# Fitting a nanobody to a YdhG-like protein

The nanobody in this tutorial covers a patch of strands and loops on a YdhG-like domain-containing protein from Actinomycetota. The surface mixes aromatic rings and a methionine with small polar residues and positively charged lysines.

Target sequence: MSVIDHHLKKFSGAQLETLQHLRETILSIVPQAKETLSYGMPAFEIDGKVVAGFDGFKNHCSYFPHSGSVLEELEDFPEWCEVSKGTLKFPIGKKLPKTLVRKLISVRRRQITEKQKGRSSVKPKK

Starting nanobody: EVQLVESGGGLVQAGGSLRLSCVASGITIRNDPLAWYRQPPGNERDWVATIVDDSTLYADSVKGRFTVSRDNAKNTLYLQMNSLEPEDTATYYCWDHAAEIWGQGTLVTVSS

Co-folded model of the target and the binder:
């Protein structure tokens, strides 16, 4: 039983179905990812870096990009989503489109690759 | 410029209480997922507590004893630690998920 299976035992009904659908969507995009917990919430890790996370709350579900800039690089979120710097909230019963989840993960993975190459040190100098 | 600064650590006897603070500057923590971690001497950093919006999560070892909260007006994250045990001895760090930054840490030592 994975750590995410254990974590999700506290949910039921439509919310559990919503969360499991998102989990399955993420795994379909990055089947090589290791399921883990990050800061106490479900997460997916590739080579020691978290590429996606999620959890359920009292009245909604959330996707966590694990970066404050992933969500600002994207546009055209479903109107029922609530977007902030580090959190994409969506209602119980709504399914994030796979194309959106793929974009979120792609941006995050690109950021990880850029940080590993030291992109922040490549800037104009006099 | 962007900083998280922890304070409130110190020496306390078992059964005592401490309140840790983490003041953010250069960023607003209002909608950010925030967490406390701790690093016991000679060990890896362990997750302690998380606050996301108004929801809180706790590691099993601290449930019922620790309370995480934030004051958005003061741009500050708190950790109220009650019923402290020697095993709670660690350097405590705050983490802002959206900014991807750590604080410098504040040492808590719990004596028996």
């Amino acid at each position: 039983m994975s750590v995410i299976d254990h974590h999700l035992k506290k949910f039921s009904g439509a919310q559990l179905e919503t969360l499991q659908h998102l989990r399955e969507t993420i795994l379909s995009i990055v089947p090589q990812a290791k399921e883990t917990l990050s800061y106490g919430m479900p997460a997916f890790e590739i080579d020691g870096k978290v590429v996606a996370g999620f959890d359920g709350f009292k009245n909604h579900c959330s996707y966590f990009p694990h970066s404050g800039s992933v969500l600002e690089e994207l546009e055209d979120f479903p109107e029922w989503c609530e977007v902030s710097k580090g959190t994409l909230k969506f209602p119980i019963g709504k399914k994030l489109p796979k194309t959106l989840v793929r974009k979120l993960i792609s941006v995050r993975r690109r950021q990880i690759t850029e940080k590993q190459k030291g992109r922040s040190s490549v800037k104009p100098k006099k | 410029e962007v900083q998280l600064v922890e304070s409130g650590g110190g020496l306390v006897q078992a059964g005592g209480s401490l309140r840790l603070s983490c003041v953010a500057s250069g960023i607003t923590i209002r909608n950010d997922p925030l967490a406390w971690y701790r690093q016991p001497p000679g060990n890896e950093r362990d997750w302690v507590a998380t606050i996301v919006d108004d929801s809180t999560l706790y590691a099993d070892s601290v449930k019922g004893r620790f309370t995480v909260s934030r004051d958005n007006a003061k741009n500050t994250l708190y950790l109220q630690m009650n019923s402290l045990e020697p095993e709670d001895t660690a350097t405590y760090y705050c983490w802002d998920h959206a900014a991807e930054i750590w604080g410098q840490g504040t040492l808590v030592t719990v004596s028996s």

Every structure and binding outcome here is computed rather than measured. Residues are numbered sequentially along each chain, without an antibody numbering scheme. Each design makes its swaps in the running best, initially the starting nanobody.

## 1. Asp53Asn

Does Asp53Asn favour binding or disfavour it?

Prediction: Disfavours it. Asp53, in the binder's CDR2 loop, forms a salt bridge with target Lys89. Asparagine is similar in shape but neutral, and only grazes target His60, so the charge probably matters. Aspartate stays.

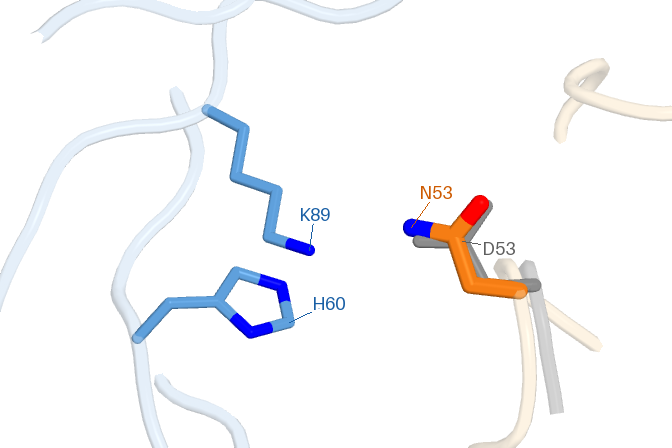
Asp53Asn beside target His60 and Lys89, with the old side chain gray, the new one orange and target residues blue. In every panel, a dashed line is a polar contact in that particular model; some don't hold up in repeat predictions, and the text doesn't count them.

## 2. Arg30Ser and His97Leu

What are Arg30Ser and His97Leu likely to do to binding?

Prediction: Likely enhance it. Position 30 in CDR1 has no stable contact either way. In CDR3, Leu97 gives up histidine's hydrogen bonds to target Tyr39 and His66, still lies against both, and also reaches Phe64. Binder Trp95 gains packing and a hydrogen bond with target Tyr39.

A hydrophobic side chain plausibly suits these rings, though neither swap is tested alone. Both enter the running best.

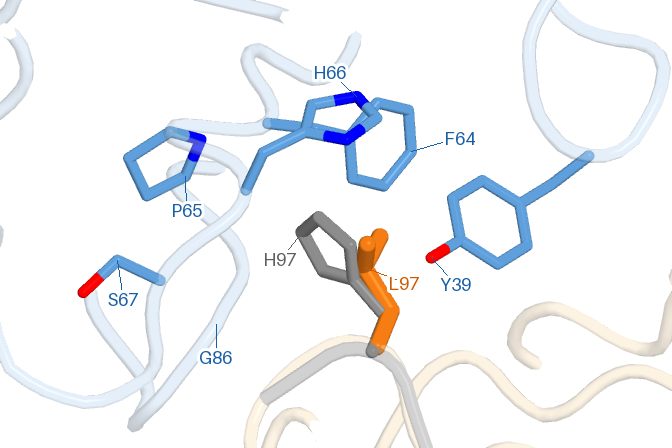
His97Leu among target Tyr39, Phe64 and His66.

## 3. Asp32Ser and Leu97Ile

Is binding gained or reduced with Asp32Ser and Leu97Ile?

Prediction: Reduced. Ser32 in CDR1 loses aspartate's salt bridge to target Lys85, while Ile97 keeps target Tyr39 but leaves Phe64 and His66. Either loss could be responsible, and the pair is dropped.

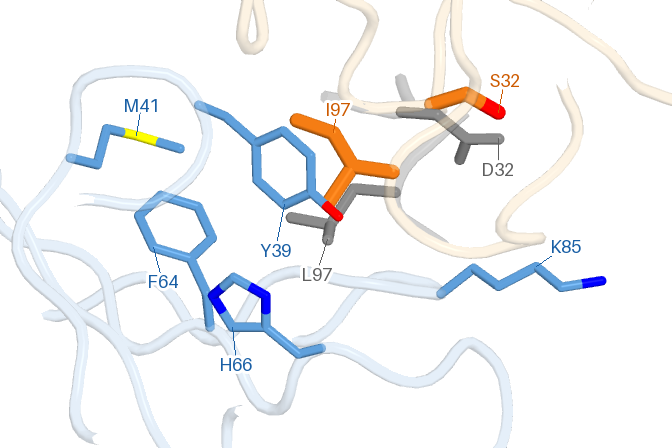
Asp32Ser and Leu97Ile with target Tyr39, Phe64, His66 and Lys85.

## 4. Asn31Gly

Does Asn31Gly favour binding or disfavour it?

Prediction: Neither, it seems. Both residues at this CDR1 position merely brush target Ser84 and Thr87, so the side chain apparently contributes little. The running best stands.

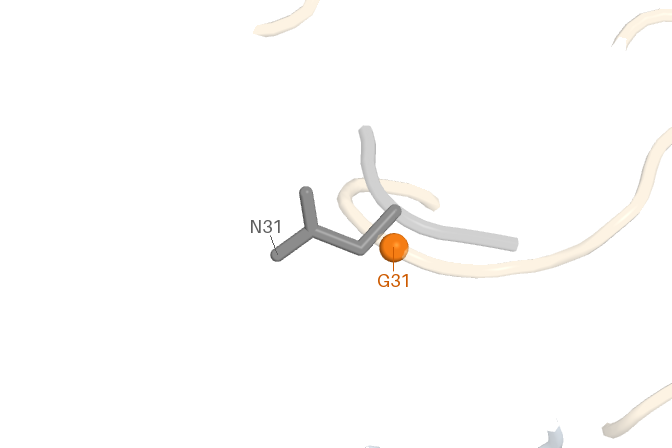
Asn31Gly, with no target residue near enough to draw.

## 5. Thr50Met and Asp53Gln

What are Thr50Met and Asp53Gln likely to do to binding?

Prediction: Likely diminish it greatly. Met50 in CDR2 still touches target Tyr39 but loses threonine's hydrogen bond to its backbone. Gln53 trades the salt bridge with target Lys89 for packing and hydrogen bonds to His60 and Ser62. Binder Asp32 also loses its salt bridge, and framework Trp47 its hydrogen bond to the target's Tyr39 backbone. The new contacts apparently cannot compensate, and neither swap is kept.

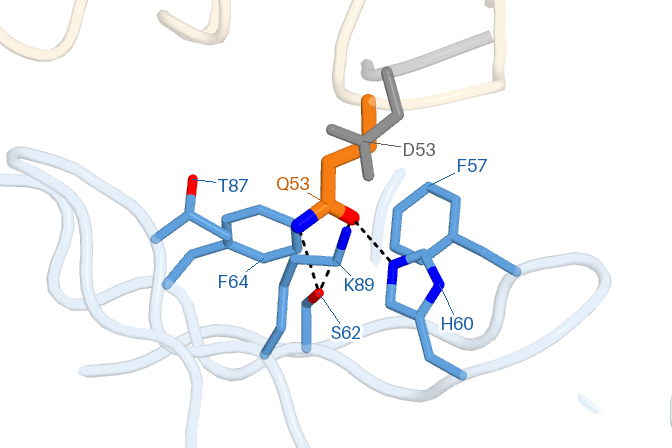
Asp53Gln with target Phe57, His60, Ser62 and Lys89.

## 6. Thr50Tyr and Trp95Ile

Is binding gained or reduced with Thr50Tyr and Trp95Ile?

Prediction: Sharply reduced. Both original residues touch target Tyr39 and hydrogen-bond to it. The altered nanobody cannot be placed reliably, so its contacts are unknown. Tyrosine's bulk or the missing tryptophan ring may disturb the fit. Both swaps are discarded.

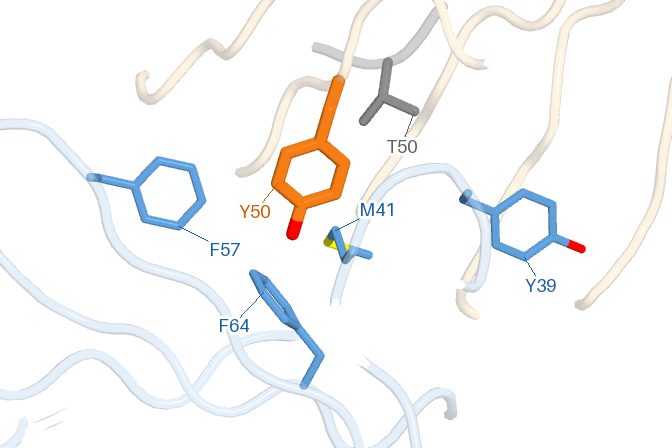
Thr50Tyr with target Tyr39, Met41, Phe57 and Phe64.

## 7. Thr28Ser

Does Thr28Ser favour binding or disfavour it?

Prediction: Neither, it seems. Thr28 in CDR1 skims target Lys85, while Ser28 makes a backbone hydrogen bond to it. That bond brings no evident benefit, and threonine stays.

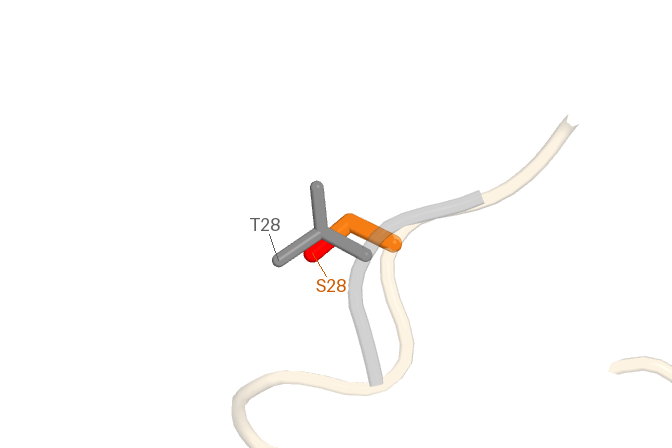
Thr28Ser, with no target residue within drawing range.

## 8. Leu57Arg

What's Leu57Arg likely to do to binding?

Prediction: Likely nothing. Binder Leu57 in CDR2 rests on target Met41. Arginine instead forms a salt bridge with target Asp55 and a hydrogen bond to the Gly56 backbone, but approaches the positive Lys10. Binder Trp47 also loses its hydrogen bond. Gains and losses may cancel, and leucine remains.

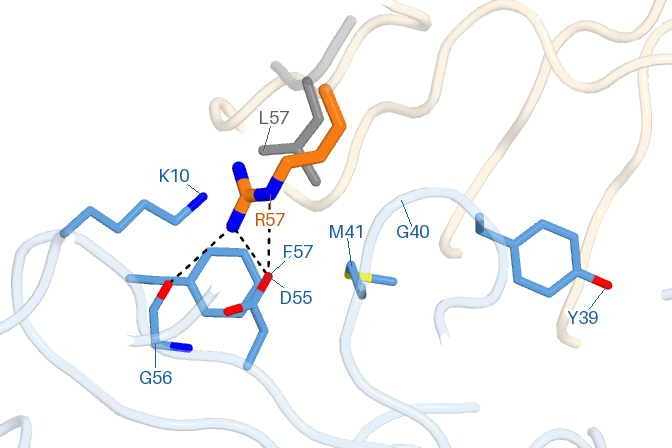
Leu57Arg with target Lys10, Met41, Asp55 and Gly56.

## 9. Leu97Ile

Is binding gained or reduced with Leu97Ile alone?

Prediction: Neither; it's about unchanged. Isoleucine loses target Phe64 but keeps Tyr39 and His66. Either hydrophobic isomer seems acceptable, which points to Asp32Ser as the likelier cost in design 3. The running best keeps leucine.

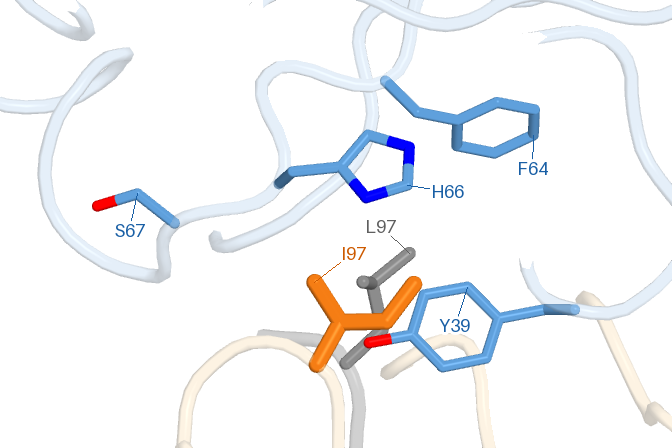
Leu97Ile with target Tyr39, Phe64, His66 and Ser67.

## 10. Asp32Leu and Leu97Ile

Do Asp32Leu and Leu97Ile favour binding or disfavour it?

Prediction: They disfavour it. The salt bridge to target Lys85 disappears, as does the backbone hydrogen bond between binder Ala98 and target Gly68. Ile97 makes the same contacts as when it is tolerated alone, so replacing Asp32 is the probable cause. Neither swap is retained.

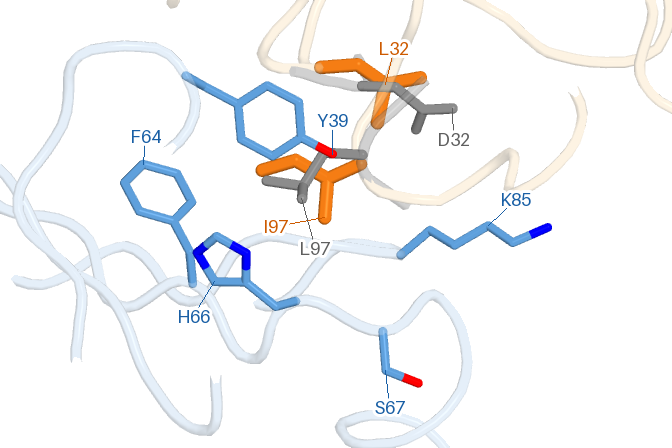
Asp32Leu and Leu97Ile with target Tyr39, Phe64, His66 and Lys85.

## 11. Ser55Arg

What's Ser55Arg likely to do to binding?

Prediction: Likely diminish it. This CDR2 arginine keeps serine's contact with target Phe57 and bonds to target Asp55 and Gly56. It also nears the like charge of target Lys10, and binder Trp47 loses its hydrogen bond. Design 8 makes similar trades without harm, so the contacts leave the difference unexplained. Serine stays.

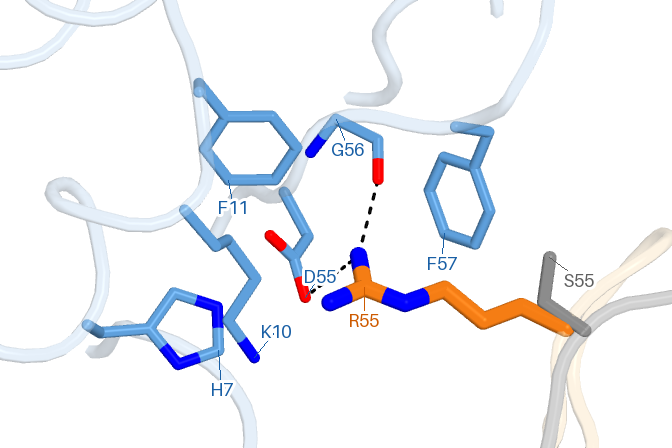
Ser55Arg with target Lys10, Asp55, Gly56 and Phe57.

## 12. Val52Thr

Is binding gained or reduced with Val52Thr?

Prediction: Reduced. Val52 in CDR2 nestles against target Met41, Phe57 and Phe64. Threonine replaces a methyl with a hydroxyl and holds no lasting contact, while binder Tyr37 parts from target Tyr39. Since size hardly changes, polarity is the likely problem. Valine is retained.

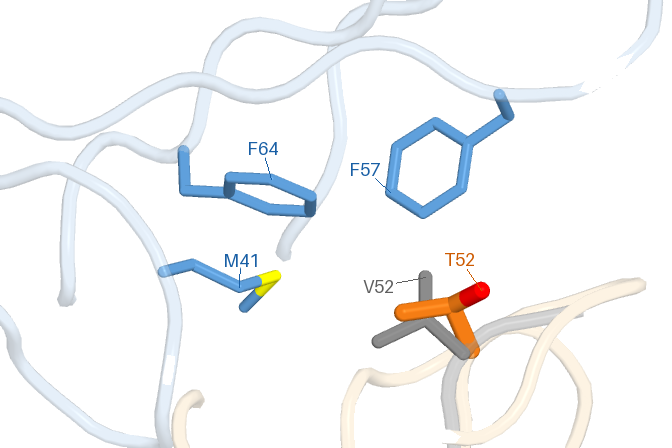
Val52Thr with target Met41, Phe57 and Phe64.

## 13. Thr28Trp and Ala98Leu

Do Thr28Trp and Ala98Leu favour binding or disfavour it?

Prediction: They disfavour it. Trp28, like threonine, only grazes target Lys85. Leu98 in CDR3 touches more of the target's loops but loses the backbone hydrogen bond to Gly68, and binder Val52 slips off target Met41. Extra bulk may shift the fit, though the swaps cannot be separated. Both are dropped.

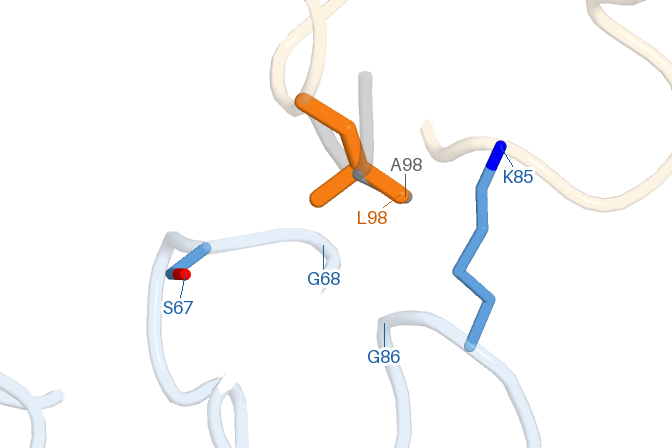
Ala98Leu with target Ser67, Gly68, Lys85 and Gly86.

## 14. Leu57Thr and Ala98Glu

What are Leu57Thr and Ala98Glu likely to do to binding?

Prediction: Likely diminish it severely. Beforehand, Leu57 meets target Met41, and Ala98 meets target Gly68 and Lys85. Afterwards, no trustworthy arrangement of the complex emerges. Glutamate may fit poorly despite the nearby lysine, but losing leucine could also contribute. The running best is unchanged.

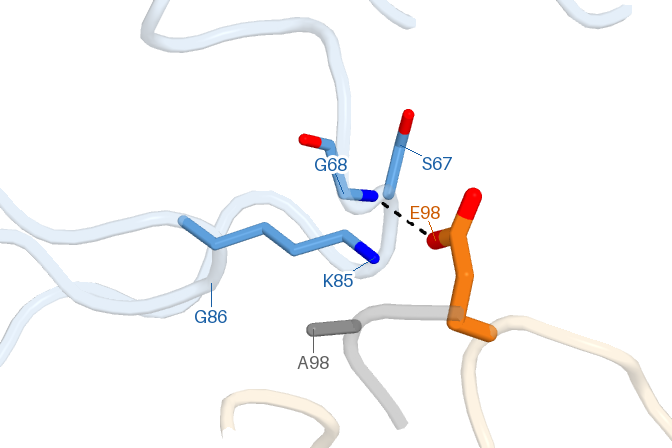
Ala98Glu with target Ser67, Gly68, Lys85 and Gly86.

## 15. Thr28Ser and Asn31Gly

Is binding gained or reduced with Thr28Ser and Asn31Gly together?

Prediction: Neither; it's much the same. As they do separately, Ser28 makes a backbone hydrogen bond to target Lys85, and Gly31 brushes target Ser84 and Thr87. Both positions seem peripheral, and neither swap is adopted.

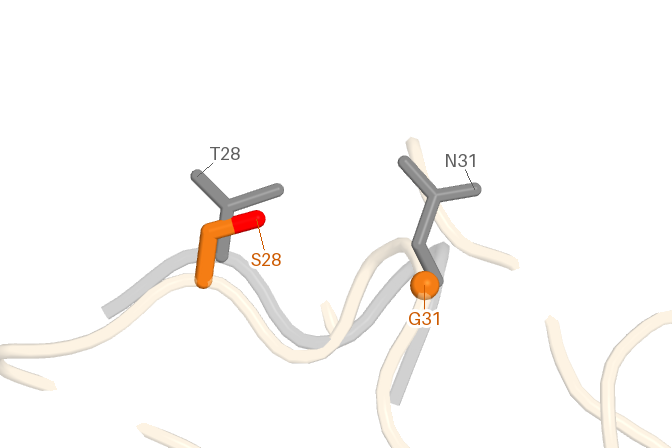
Thr28Ser and Asn31Gly, with no target residue close enough to show.

## 16. Val52Glu

Does Val52Glu favour binding or disfavour it?

Prediction: Strongly disfavours it. Glutamate keeps target Phe64 but loses Met41 and Phe57. Taking a charge out of water generally costs more than burying a hydroxyl, which may explain why it fares worse than threonine. Valine stays.

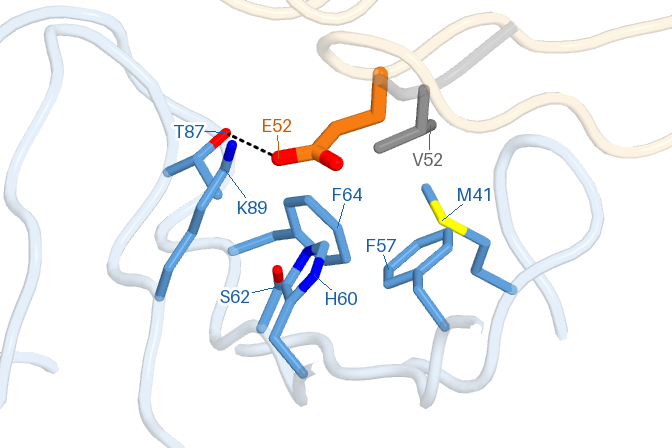
Val52Glu with target Met41, Phe57, Phe64 and Lys89.

## 17. Pro33Leu

What's Pro33Leu likely to do to binding?

Prediction: Likely enhance it greatly. In the running best, Pro33 in CDR1 touches only target Phe64, whereas leucine spans Phe64 and Tyr39. Binder Asp53 now settles against target Phe57 and His60, and binder Asp54 hydrogen-bonds to the target's Lys58 backbone.

The binder gives up Asp32's salt bridge, Trp47's hydrogen bond and Tyr37's contact with target Tyr39. Fuller hydrophobic packing and a closer CDR2 plausibly outweigh these losses. This design becomes the running best.

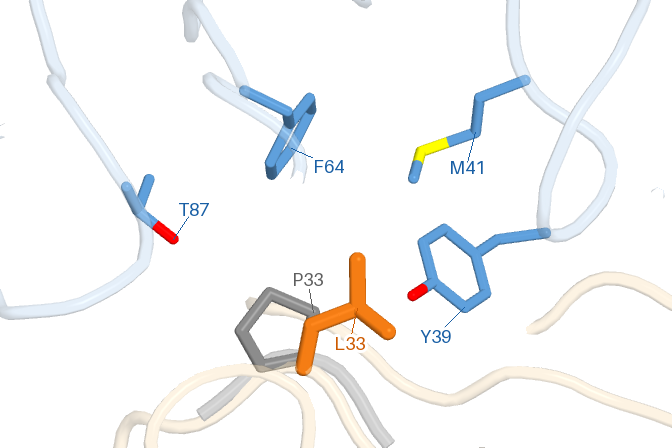
Pro33Leu with target Tyr39, Met41, Phe64 and Thr87.

## 18. Leu33Met

Is binding gained or reduced with Leu33Met?

Prediction: Reduced. Methionine keeps target Tyr39 and Phe64 and even adds Met41, so the contacts do not explain the decline. Its more flexible chain may cost more to hold still. Leucine is kept.

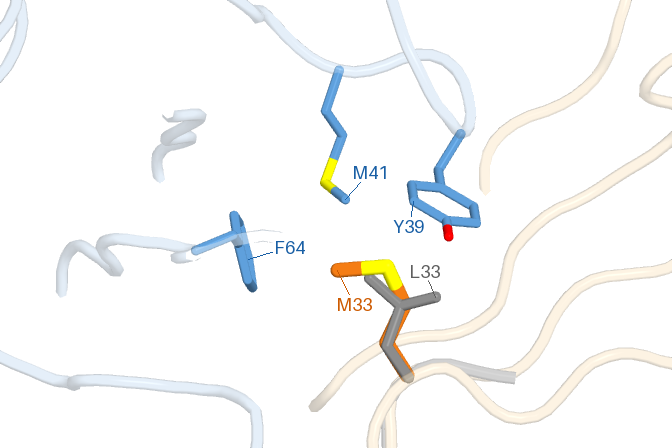
Leu33Met with target Tyr39, Met41 and Phe64.

## What this target wants

The best design overall is design 17, carrying Arg30Ser, Pro33Leu and His97Leu. It is predicted to bind far better than the start, with a confidently modelled interface.

Final nanobody: EVQLVESGGGLVQAGGSLRLSCVASGITISNDLLAWYRQPPGNERDWVATIVDDSTLYADSVKGRFTVSRDNAKNTLYLQMNSLEPEDTATYYCWDLAAEIWGQGTLVTVSS

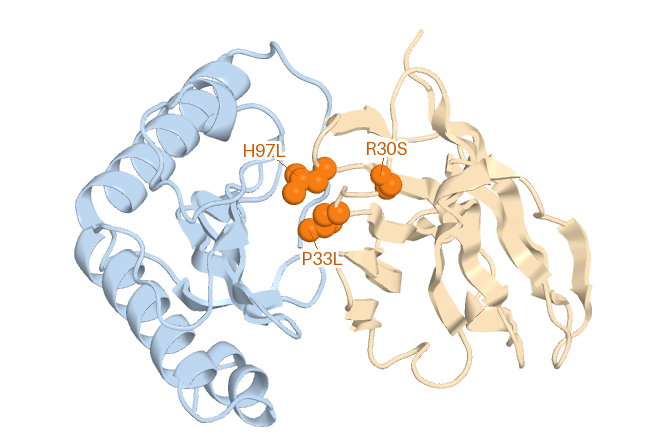
The final complex, with the target pale blue, the binder pale orange and the side chains changed from the start as orange spheres.

The predictions favour a hydrophobic centre on the binder: leucine at 33 against target Tyr39 and Phe64, valine at 52 against Met41, Phe57 and Phe64, and leucine at 97 against Tyr39 and His66. Isoleucine at 97 does about as well when tried alone.

Around this centre, they favour keeping binder Thr50 and Trp95 for hydrogen bonds to target Tyr39, and a small Ala98, although these positions are only tested in paired swaps. Acidic residues suit the target's lysines: binder Asp53 pairs with Lys89, and the unvaried Glu100 with Lys115 and Lys123. Binder Asp32 appears useful while position 33 is proline, but its salt bridge is absent from the final model.

Binder positions 28 and 31 tolerate smaller residues without predicted gain. The predictions argue against polarity or charge at 52, a neutral amide at 53, arginine at 55 and methionine in place of Leu33, even where such a swap adds contacts.